A binder for this bacterial SnoaL-like domain-containing protein faced a problem of mixed chemistry. The site placed oily methionine, leucine and isoleucine side chains beside charged lysines and carboxylates, so a partner had to bury nonpolar surface without stranding charges away from water. Every structure and binding outcome described here was computed, not measured.

The target sequence was: MDAEKFAKEWIDSWNSHNLDDILNHYSNDIEITTPMIKLAGGINSGTLKGKESVADYWKKALEKIPDLHFELIDVTVGVDSVALYYKSVMDKKAVEVMFFNEKGKVYKMIAHYTE

The starting minibinder, 94 residues long, was: NEERRRLRARLKRLRSRLFFAAFRLSMLEDALEAIDANGGGARFTWYFNNGDGEQPSEEELRAQRPRFERLFEEAYETYARLLRQVREAERALR

Here is the predicted structure of the unmutated complex.
Amino acid sequence: MDAEKFAKEWIDSWNSHNLDDILNHYSNDIEITTPMIKLAGGINSGTLKGKESVADYWKKALEKIPDLHFELIDVTVGVDSVALYYKSVMDKKAVEVMFFNEKGKVYKMIAHYTE
Amino acid sequence: NEERRRLRARLKRLRSRLFFAAFRLSMLEDALEAIDANGGGARFTWYFNNGDGEQPSEEELRAQRPRFERLFEEAYETYARLLRQVREAERALR
Repeated sequence: MDAEKFAKEWIDSWNSHNLDDILNHYSNDIEITTPMIKLAGGINSGTLKGKESVADYWKKALEKIPDLHFELIDVTVGVDSVALYYKSVMDKKAVEVMFFNEKGKVYKMIAHYTE
Repeated sequence: NEERRRLRARLKRLRSRLFFAAFRLSMLEDALEAIDANGGGARFTWYFNNGDGEQPSEEELRAQRPRFERLFEEAYETYARLLRQVREAERALR
């Protein structure tokens, strides 16, 4: 897998605000855990499971942040995984760890943010 | 001078906190609207996600409403407080 190519495409999909392009990186059984989900809803675990639920959340998030723009800083490679380090909204920096299945789709993603 | 630099740094932090408080408040408002829609076509799977993608029943939605009401009230108070702090800091920089 070319991690830098993946990271650039991932960033570009978010910066395009195209939900279908974003979702194409992910498996149908995707599980995401992020402080943003804990912040945004009544889900104390901060975890969403399933592409339909994740799509609904991201659609609403994109609607509420129409000027969302990410800037890639770096990417590191793990076992069947990458960690993307990027500048997120409101000058927050984020690290997102993504795990790939055998089809090259992200099936688990864990986000971290600066305070 | 140093005092104004500190005030600008504080204002930047307050604006960031206000942004996320507004985001949370807006999402909780959407959650309450989804609960109240009673089959009105709103998507609400992510608010009650347990991994199967099924739409919650009316009984499940009604049972969750008091919890989301409390969360919304708390989010509104936080948002209002941060908004006042931001306005105060903006006035001090003028």

The binder's first helix laid Phe19, Phe20, Phe23 and Met27 against a largely nonpolar target surface that included Met36, Leu39, Ala40, Ile65, Val89 and Met90. Binder Trp46, on the second helix, covered a neighboring patch around target Ile43, Leu48 and Tyr57. This design served as the current lead until another surpassed it. All mutations below were in the binder.

The first design combined S16D, S26D, M27Q and R43K, and predicted affinity decreased sharply. On the first helix, Met27 had reached target Ala40, Tyr57, Lys60, Ala61 and Lys64, whereas polar Gln27 met only Lys60. The new aspartates paired with target Lys92 and Lys64, but Lys43 lost the arginine's salt bridge to target Glu52, and the binder shifted. The added ion pairs apparently could not repay these losses.

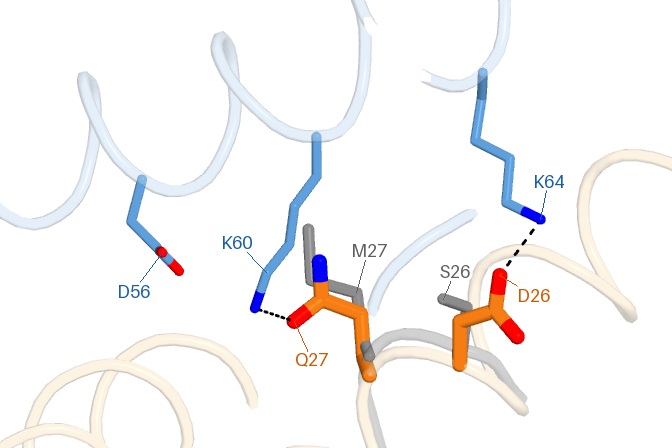
M27Q and S26D near target Asp56, Lys60 and Lys64, with old side chains in gray (overlaid on the new pose), new ones in orange and target residues in blue. Only one of the repeated predictions is pictured each time, with dashes for its possible hydrogen bonds; the text goes by what most predictions agree on, which may be fewer bonds.

F20N, M27W and D30Q, all on the first helix, brought a large predicted loss. No reliable binding arrangement emerged, so only the old contacts could guide interpretation. Phe20 had rested on target Met36, Leu39, Val89, Met90 and Lys92, and Asp30 had paired with target Lys60 and Lys64. Neutral amides could replace neither a ring nor a charge, and tryptophan may have been too bulky at 27.

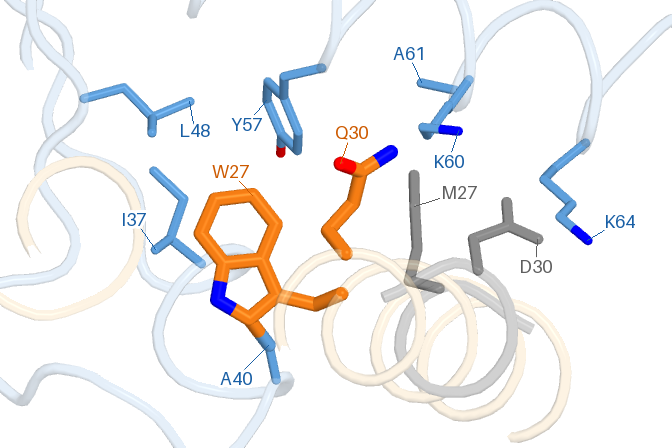
M27W and D30Q near target Ala40, Tyr57, Lys60 and Lys64.

With F19Y, D30S, R43K and N49G, predicted affinity fell steeply. Tyr19 kept target Val89 and Met90 but lost Ile65. Ser30 offered a hydrogen bond to target Lys64 in place of the aspartate's salt bridges, Lys43 lay against target Asp56 instead of pairing with Glu52, and Gly49 gave up a loop hydrogen bond to target Ser53. The cost may have been spread among these changes.

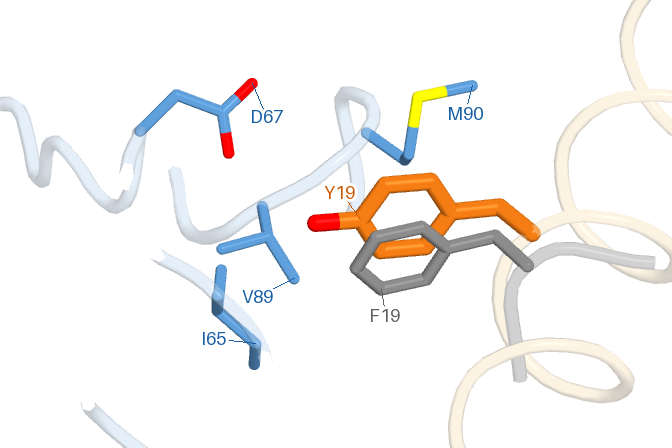
F19Y near target Ile65, Val89 and Met90.

The next design carried M27L, D30P and R43F, and the predicted loss was large. The binder could not be placed with confidence. Leucine branches where Met27 had been slender and flexible, and Phe43 could not reproduce the salt bridge to target Glu52. Proline, which lacks a backbone amide hydrogen, probably disturbed the first helix while also removing the charge facing target Lys60 and Lys64.

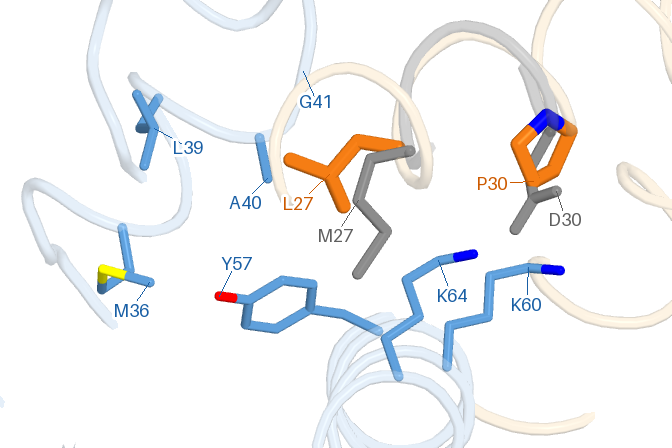
M27L and D30P, overlaid on the earlier pose, near target Ala40, Tyr57, Lys60 and Lys64.

K12E, F23Y, N49H and L71P left predicted affinity essentially unchanged, and the current lead was retained. Tyr23 kept the phenylalanine's contacts with target Met36, Ala61, Lys64 and Ile65, added Leu39 and Tyr57, and hydrogen-bonded to the latter. However, Glu12 replaced a salt bridge to target Asp91 with a like-charge approach, and His49 lost the hydrogen bond to target Ser53. Position 71, on the third helix, had scarcely participated. Favorable and unfavorable effects may have cancelled.

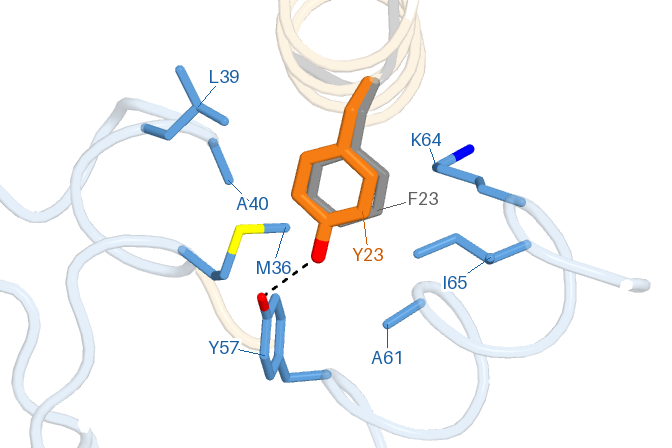
F23Y near target Met36, Leu39, Tyr57 and Ile65.

Predicted affinity decreased greatly with R43Y, T45V and L71M. On the second helix, Tyr43 only grazed target Asp56 and could not replace the salt bridge to Glu52, while Val45 and Met71 made no lasting contact. The binder also shifted, separating its Phe20 from target Val89 and Met90, and its Phe23 from Met36. Peripheral changes thus seemed able to unsettle distant packing.

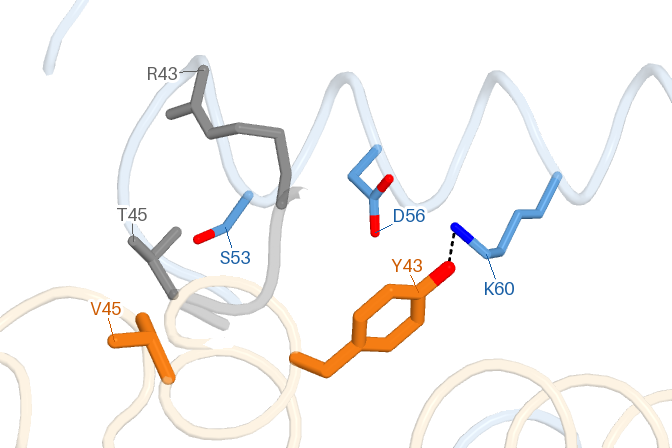
R43Y and T45V near target Ser53, Asp56 and Lys60, with the old binder overlaid on the new pose.

Combining R24M, D30Q and R43H produced a heavy predicted loss. Binder Arg24 had hydrogen-bonded to the backbone of target Leu39, which a methionine side chain cannot do, and the other mutations removed charges that had formed salt bridges. Losing these polar anchors together was a plausible cause, although no trustworthy complex was obtained.

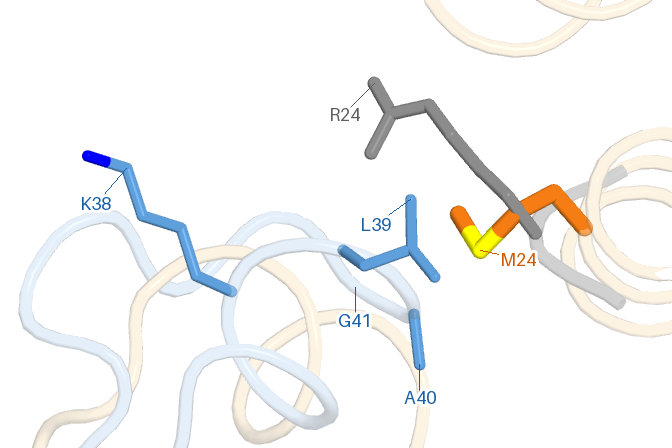
R24M, overlaid on the earlier pose, near target Lys38, Leu39 and Ala40.

A31K, G41D and Y47G increased predicted affinity, and this design became the current lead. The mutated residues' contacts did little to explain why. Lys31, on the first helix, just brushed target Gly41; the binder's own Asp41, in a loop, had no stable partner; and Gly47, on the second helix, lay only loosely by target Ile43 and Leu48. The neighborhood did change, with binder Arg43 now unpaired and binder Phe44 against target Glu52, so a local rearrangement may have contributed.

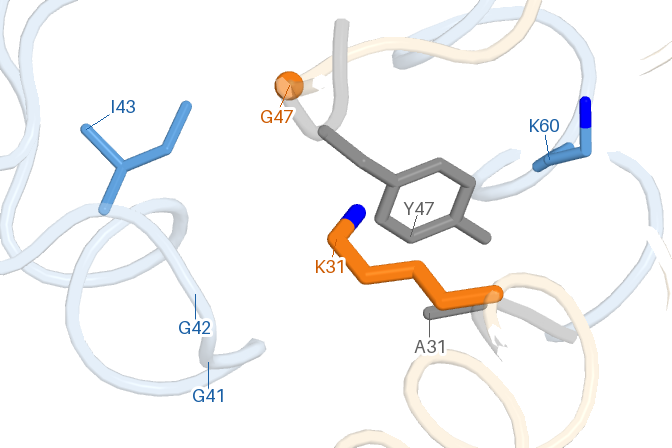
Y47G and A31K near target Gly41, Gly42, Ile43 and Lys60.

Against this new lead, S26N, M27V, F44E and W46I gave a large predicted loss. No dependable complex was modelled. Valine and isoleucine probably could not span the surfaces that Met27 and Trp46 had covered on either side of target Tyr57. Glu44 also put a negative charge where phenylalanine had touched target Glu52, and Asn26 replaced a serine that had hydrogen-bonded to target Lys64.

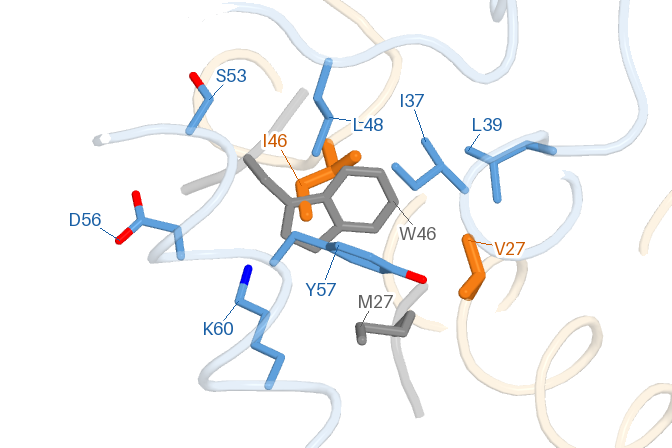
W46I and M27V near target Leu48, Asp56, Tyr57 and Lys60.

Predicted affinity dropped far below the current lead with F20W, M27D and G51D. The larger Trp20 reached target Ala40 but lost Leu39, Val89 and Lys92, and the binder's neighboring phenylalanines were repacked. Asp27 exchanged the methionine's broad packing for a salt bridge to target Lys60, while Asp51, in a loop, made a backbone hydrogen bond to target Lys49. Again, new polar bonds appeared to be poor payment for nonpolar fit.

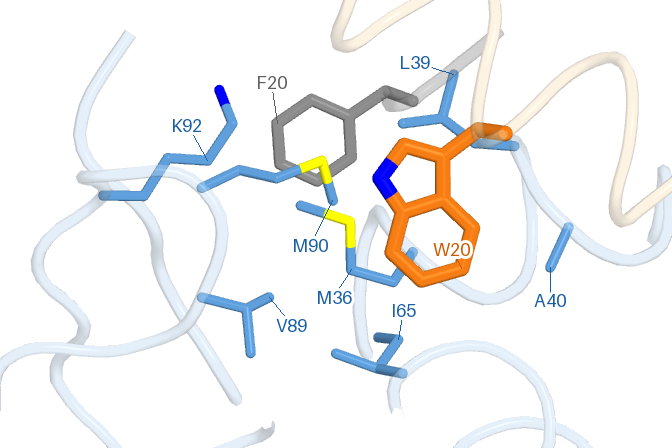
F20W near target Met36, Leu39, Val89 and Met90.

A large predicted loss followed S16I, F19S, M27Q and L28F, all on the first helix. Ser16 and Leu28 had rested against target Met90 and Gly41, respectively, and both grew bulkier. Meanwhile, polar side chains replaced the Phe19 ring over target Ile65, Val89 and Met90 and the nonpolar chain at 27. This probably spoiled the helix's fit, though the resulting pose was too uncertain to inspect.

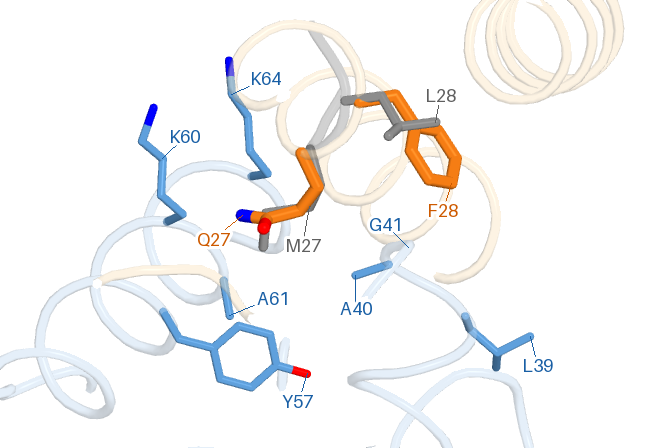
M27Q and L28F near target Ala40, Gly41, Tyr57 and Lys60.

For F20S, F44N and W46M, predicted affinity decreased substantially. Little Ser20 touched only target Leu39, abandoning the rest of the phenylalanine's patch. Asn44 let go of target Glu52, and Met46 lay on target Lys60 instead of the surface around Ile43, Leu48 and Tyr57. Stripping aromatic cover from both helices at once likely explained the result.

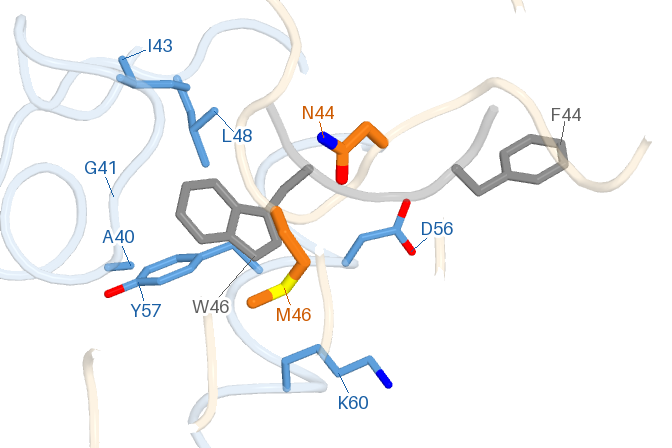
W46M and F44N near target Ile43, Leu48, Tyr57 and Lys60.

F23Y, E29R, K31A and N50Q yielded a predicted loss. Tyr23 again hydrogen-bonded to target Tyr57, and position 29 stayed out of contact, but Ala31 no longer reached target Gly41. In the loop, Gln50 lost the asparagine's hydrogen bonds to the backbone of target Thr47 and Lys49, and binder Trp46 slipped away from target Ile43. The loosened loop seemed a likelier culprit than the tyrosine, although neither was tested alone.

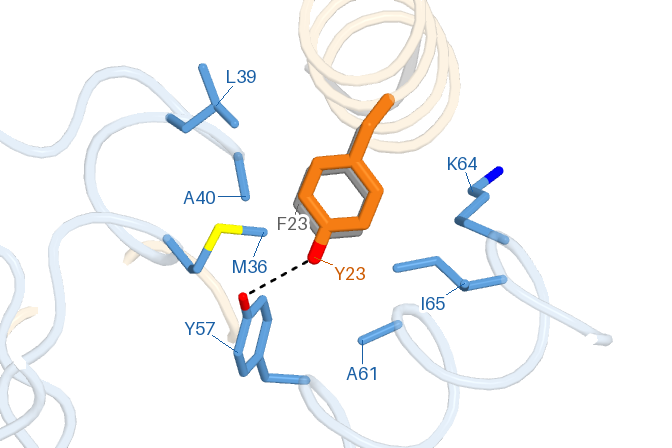
F23Y beside target Leu39, Tyr57, Ala61 and Lys64.

The design bearing R15W, F19V, L28W and N50S showed a steep decrease in predicted affinity. Its placement on the target was unresolved. Valine probably fell short of the surface at target Ile65, Val89 and Met90 that Phe19 had covered, and serine may have missed the backbone groups reached by Asn50. The tryptophans added bulk near target Met90 and Gly41, with no evidence of room for it.

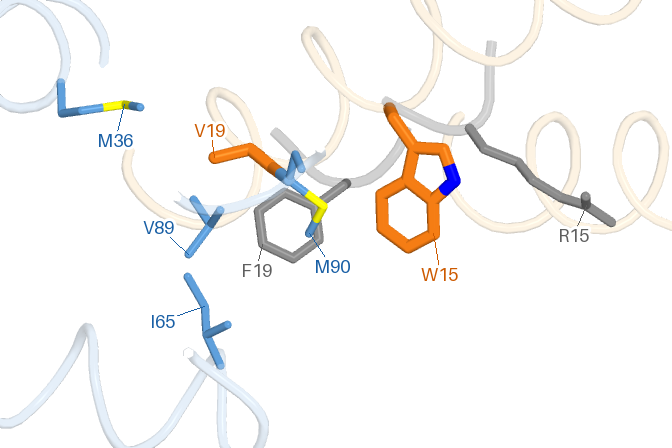
F19V and R15W near target Ile65, Val89 and Met90.

Together, F19Y, F23L and R24N caused a large predicted loss. Tyr19 once more missed target Ile65, and Leu23 kept target Lys64 and Ile65 but lost Met36 and Ala61. Asn24 hydrogen-bonded to the backbone of target Ala40 rather than Leu39. Neighboring binder residues also lost contacts, suggesting that the first helix sat less snugly.

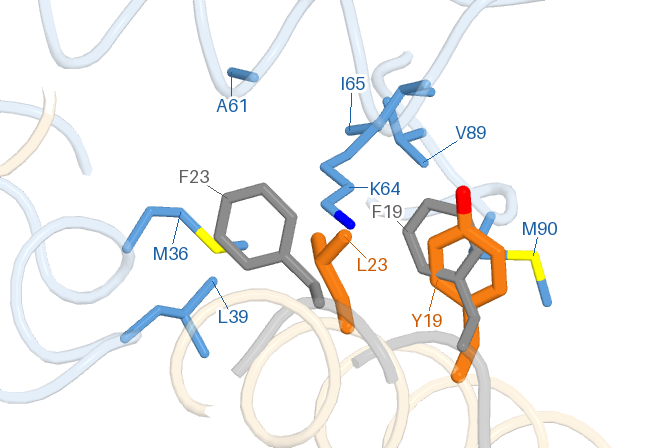
F23L and F19Y near target Met36, Ala61, Ile65 and Met90.

R15A, R24M and L28M lowered predicted affinity greatly. Arg15 had only skimmed target Met90, and methionine preserved the nonpolar character of Leu28 beside target Gly41. Removal of the Arg24 hydrogen bond to the target's Leu39 backbone was therefore the most evident chemical cost, but without a credible pose this remained an inference.

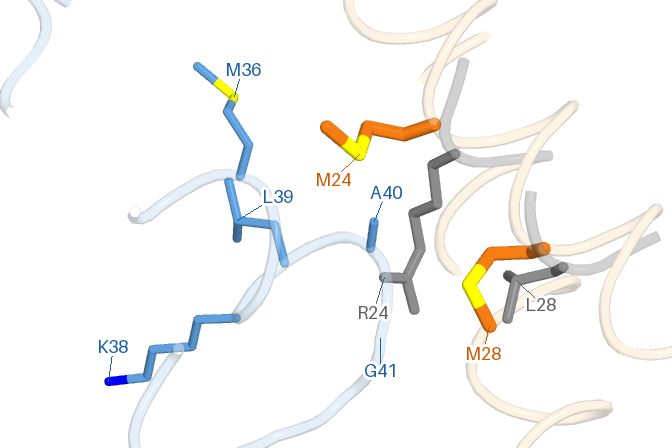
R24M and L28M near target Leu39, Ala40 and Gly41.

With K12R, S26V and M27L, the predicted loss was again large. No well-defined binding mode was found. Arg12 kept the charge needed to pair with target Asp91, but Val26 lacked the hydroxyl that had bonded to target Lys64. Leu27 may have fitted poorly between target Ala40 and Lys60, a reminder that similar hydrophobicity does not guarantee similar shape.

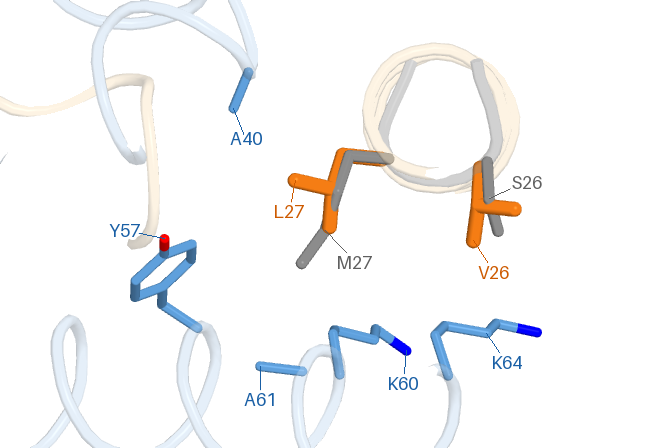
M27L and S26V near target Ala40, Tyr57, Lys60 and Lys64.

Predicted affinity fell sharply for F23V, K31R and F44Y. The changes at 31 and 44, near target Gly41 and Glu52, were conservative, whereas Val23 removed a ring that had spanned target Met36, Ala61, Lys64 and Ile65. An unfilled space there was a reasonable explanation, though the model offered no convincing complex to confirm it.

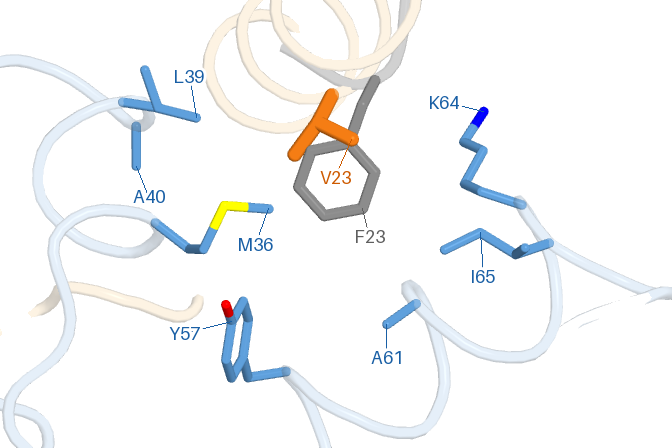
F23V near target Met36, Ala61, Lys64 and Ile65.

F23Y, A34Q, R43F and W46A delivered a predicted gain, and this design became the current lead. Tyr23 added packing on target Leu39 and a hydrogen bond to Tyr57, while Gln34 only grazed target Lys60. Ala46 relinquished most of the tryptophan's contacts, but Phe43, replacing an unpaired arginine, took over target Ile43, Leu48, Asp56, Tyr57 and Lys60. Shrinking residue 46 may have made room for this ring, which would fit the lack of benefit in earlier designs that put an aromatic at 43 beside Trp46. No mutation could be credited alone.

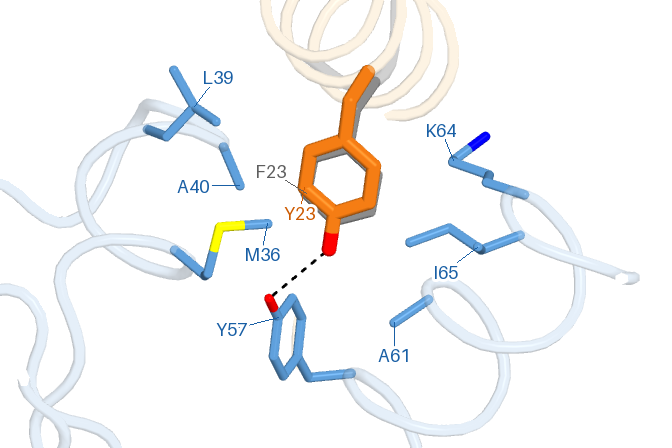
F23Y among target Met36, Leu39, Tyr57, Ala61 and Ile65.

That design was the best overall, carrying A31K, G41D and Y47G together with F23Y, A34Q, R43F and W46A. Its predicted affinity exceeded that of the start, and its interface was modelled with confidence.

Its sequence was: NEERRRLRARLKRLRSRLFFAAYRLSMLEDKLEQIDANGGDAFFTAGFNNGDGEQPSEEELRAQRPRFERLFEEAYETYARLLRQVREAERALR

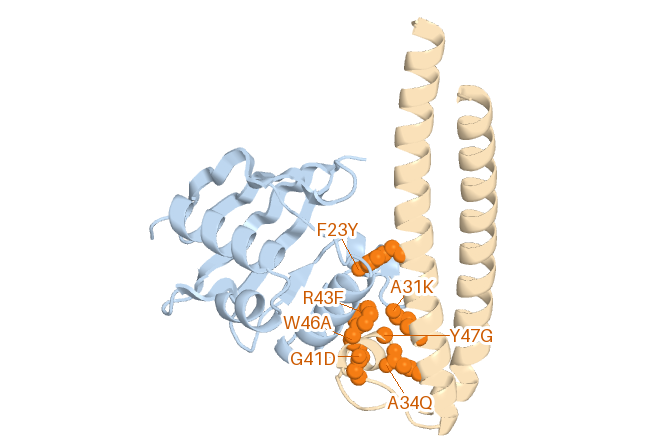
The final complex, with the target in pale blue, the binder in pale orange and side chains that differ from the start as orange spheres.

The predictions favored a nonpolar stripe along the binder's first helix: phenylalanines at 19 and 20 over the target's Val89 and Met90 region, an aromatic at 23 between target Met36 and Ile65, and flexible methionine at 27. Tyrosine suited 23, where its hydroxyl reached target Tyr57, though it did not ensure a gain. The target patch at Ile43, Leu48 and Tyr57 appeared to need an aromatic ring, supplied by either binder Trp46 or Phe43 accompanied by Ala46.

Around this core, the best design held Lys12 against target Asp91, Ser26 and Asp30 against target Lys64, and Arg24 and Lys31 against the target backbone from Leu39 to Gly41. Because mutations always came in groups, these preferences remained inferences. On that evidence, the changes to avoid were shrinking the first helix's rings, enlarging those at 19 and 20, replacing Met27, removing the Arg24 or Asp30 anchors, and trading nonpolar packing for extra salt bridges.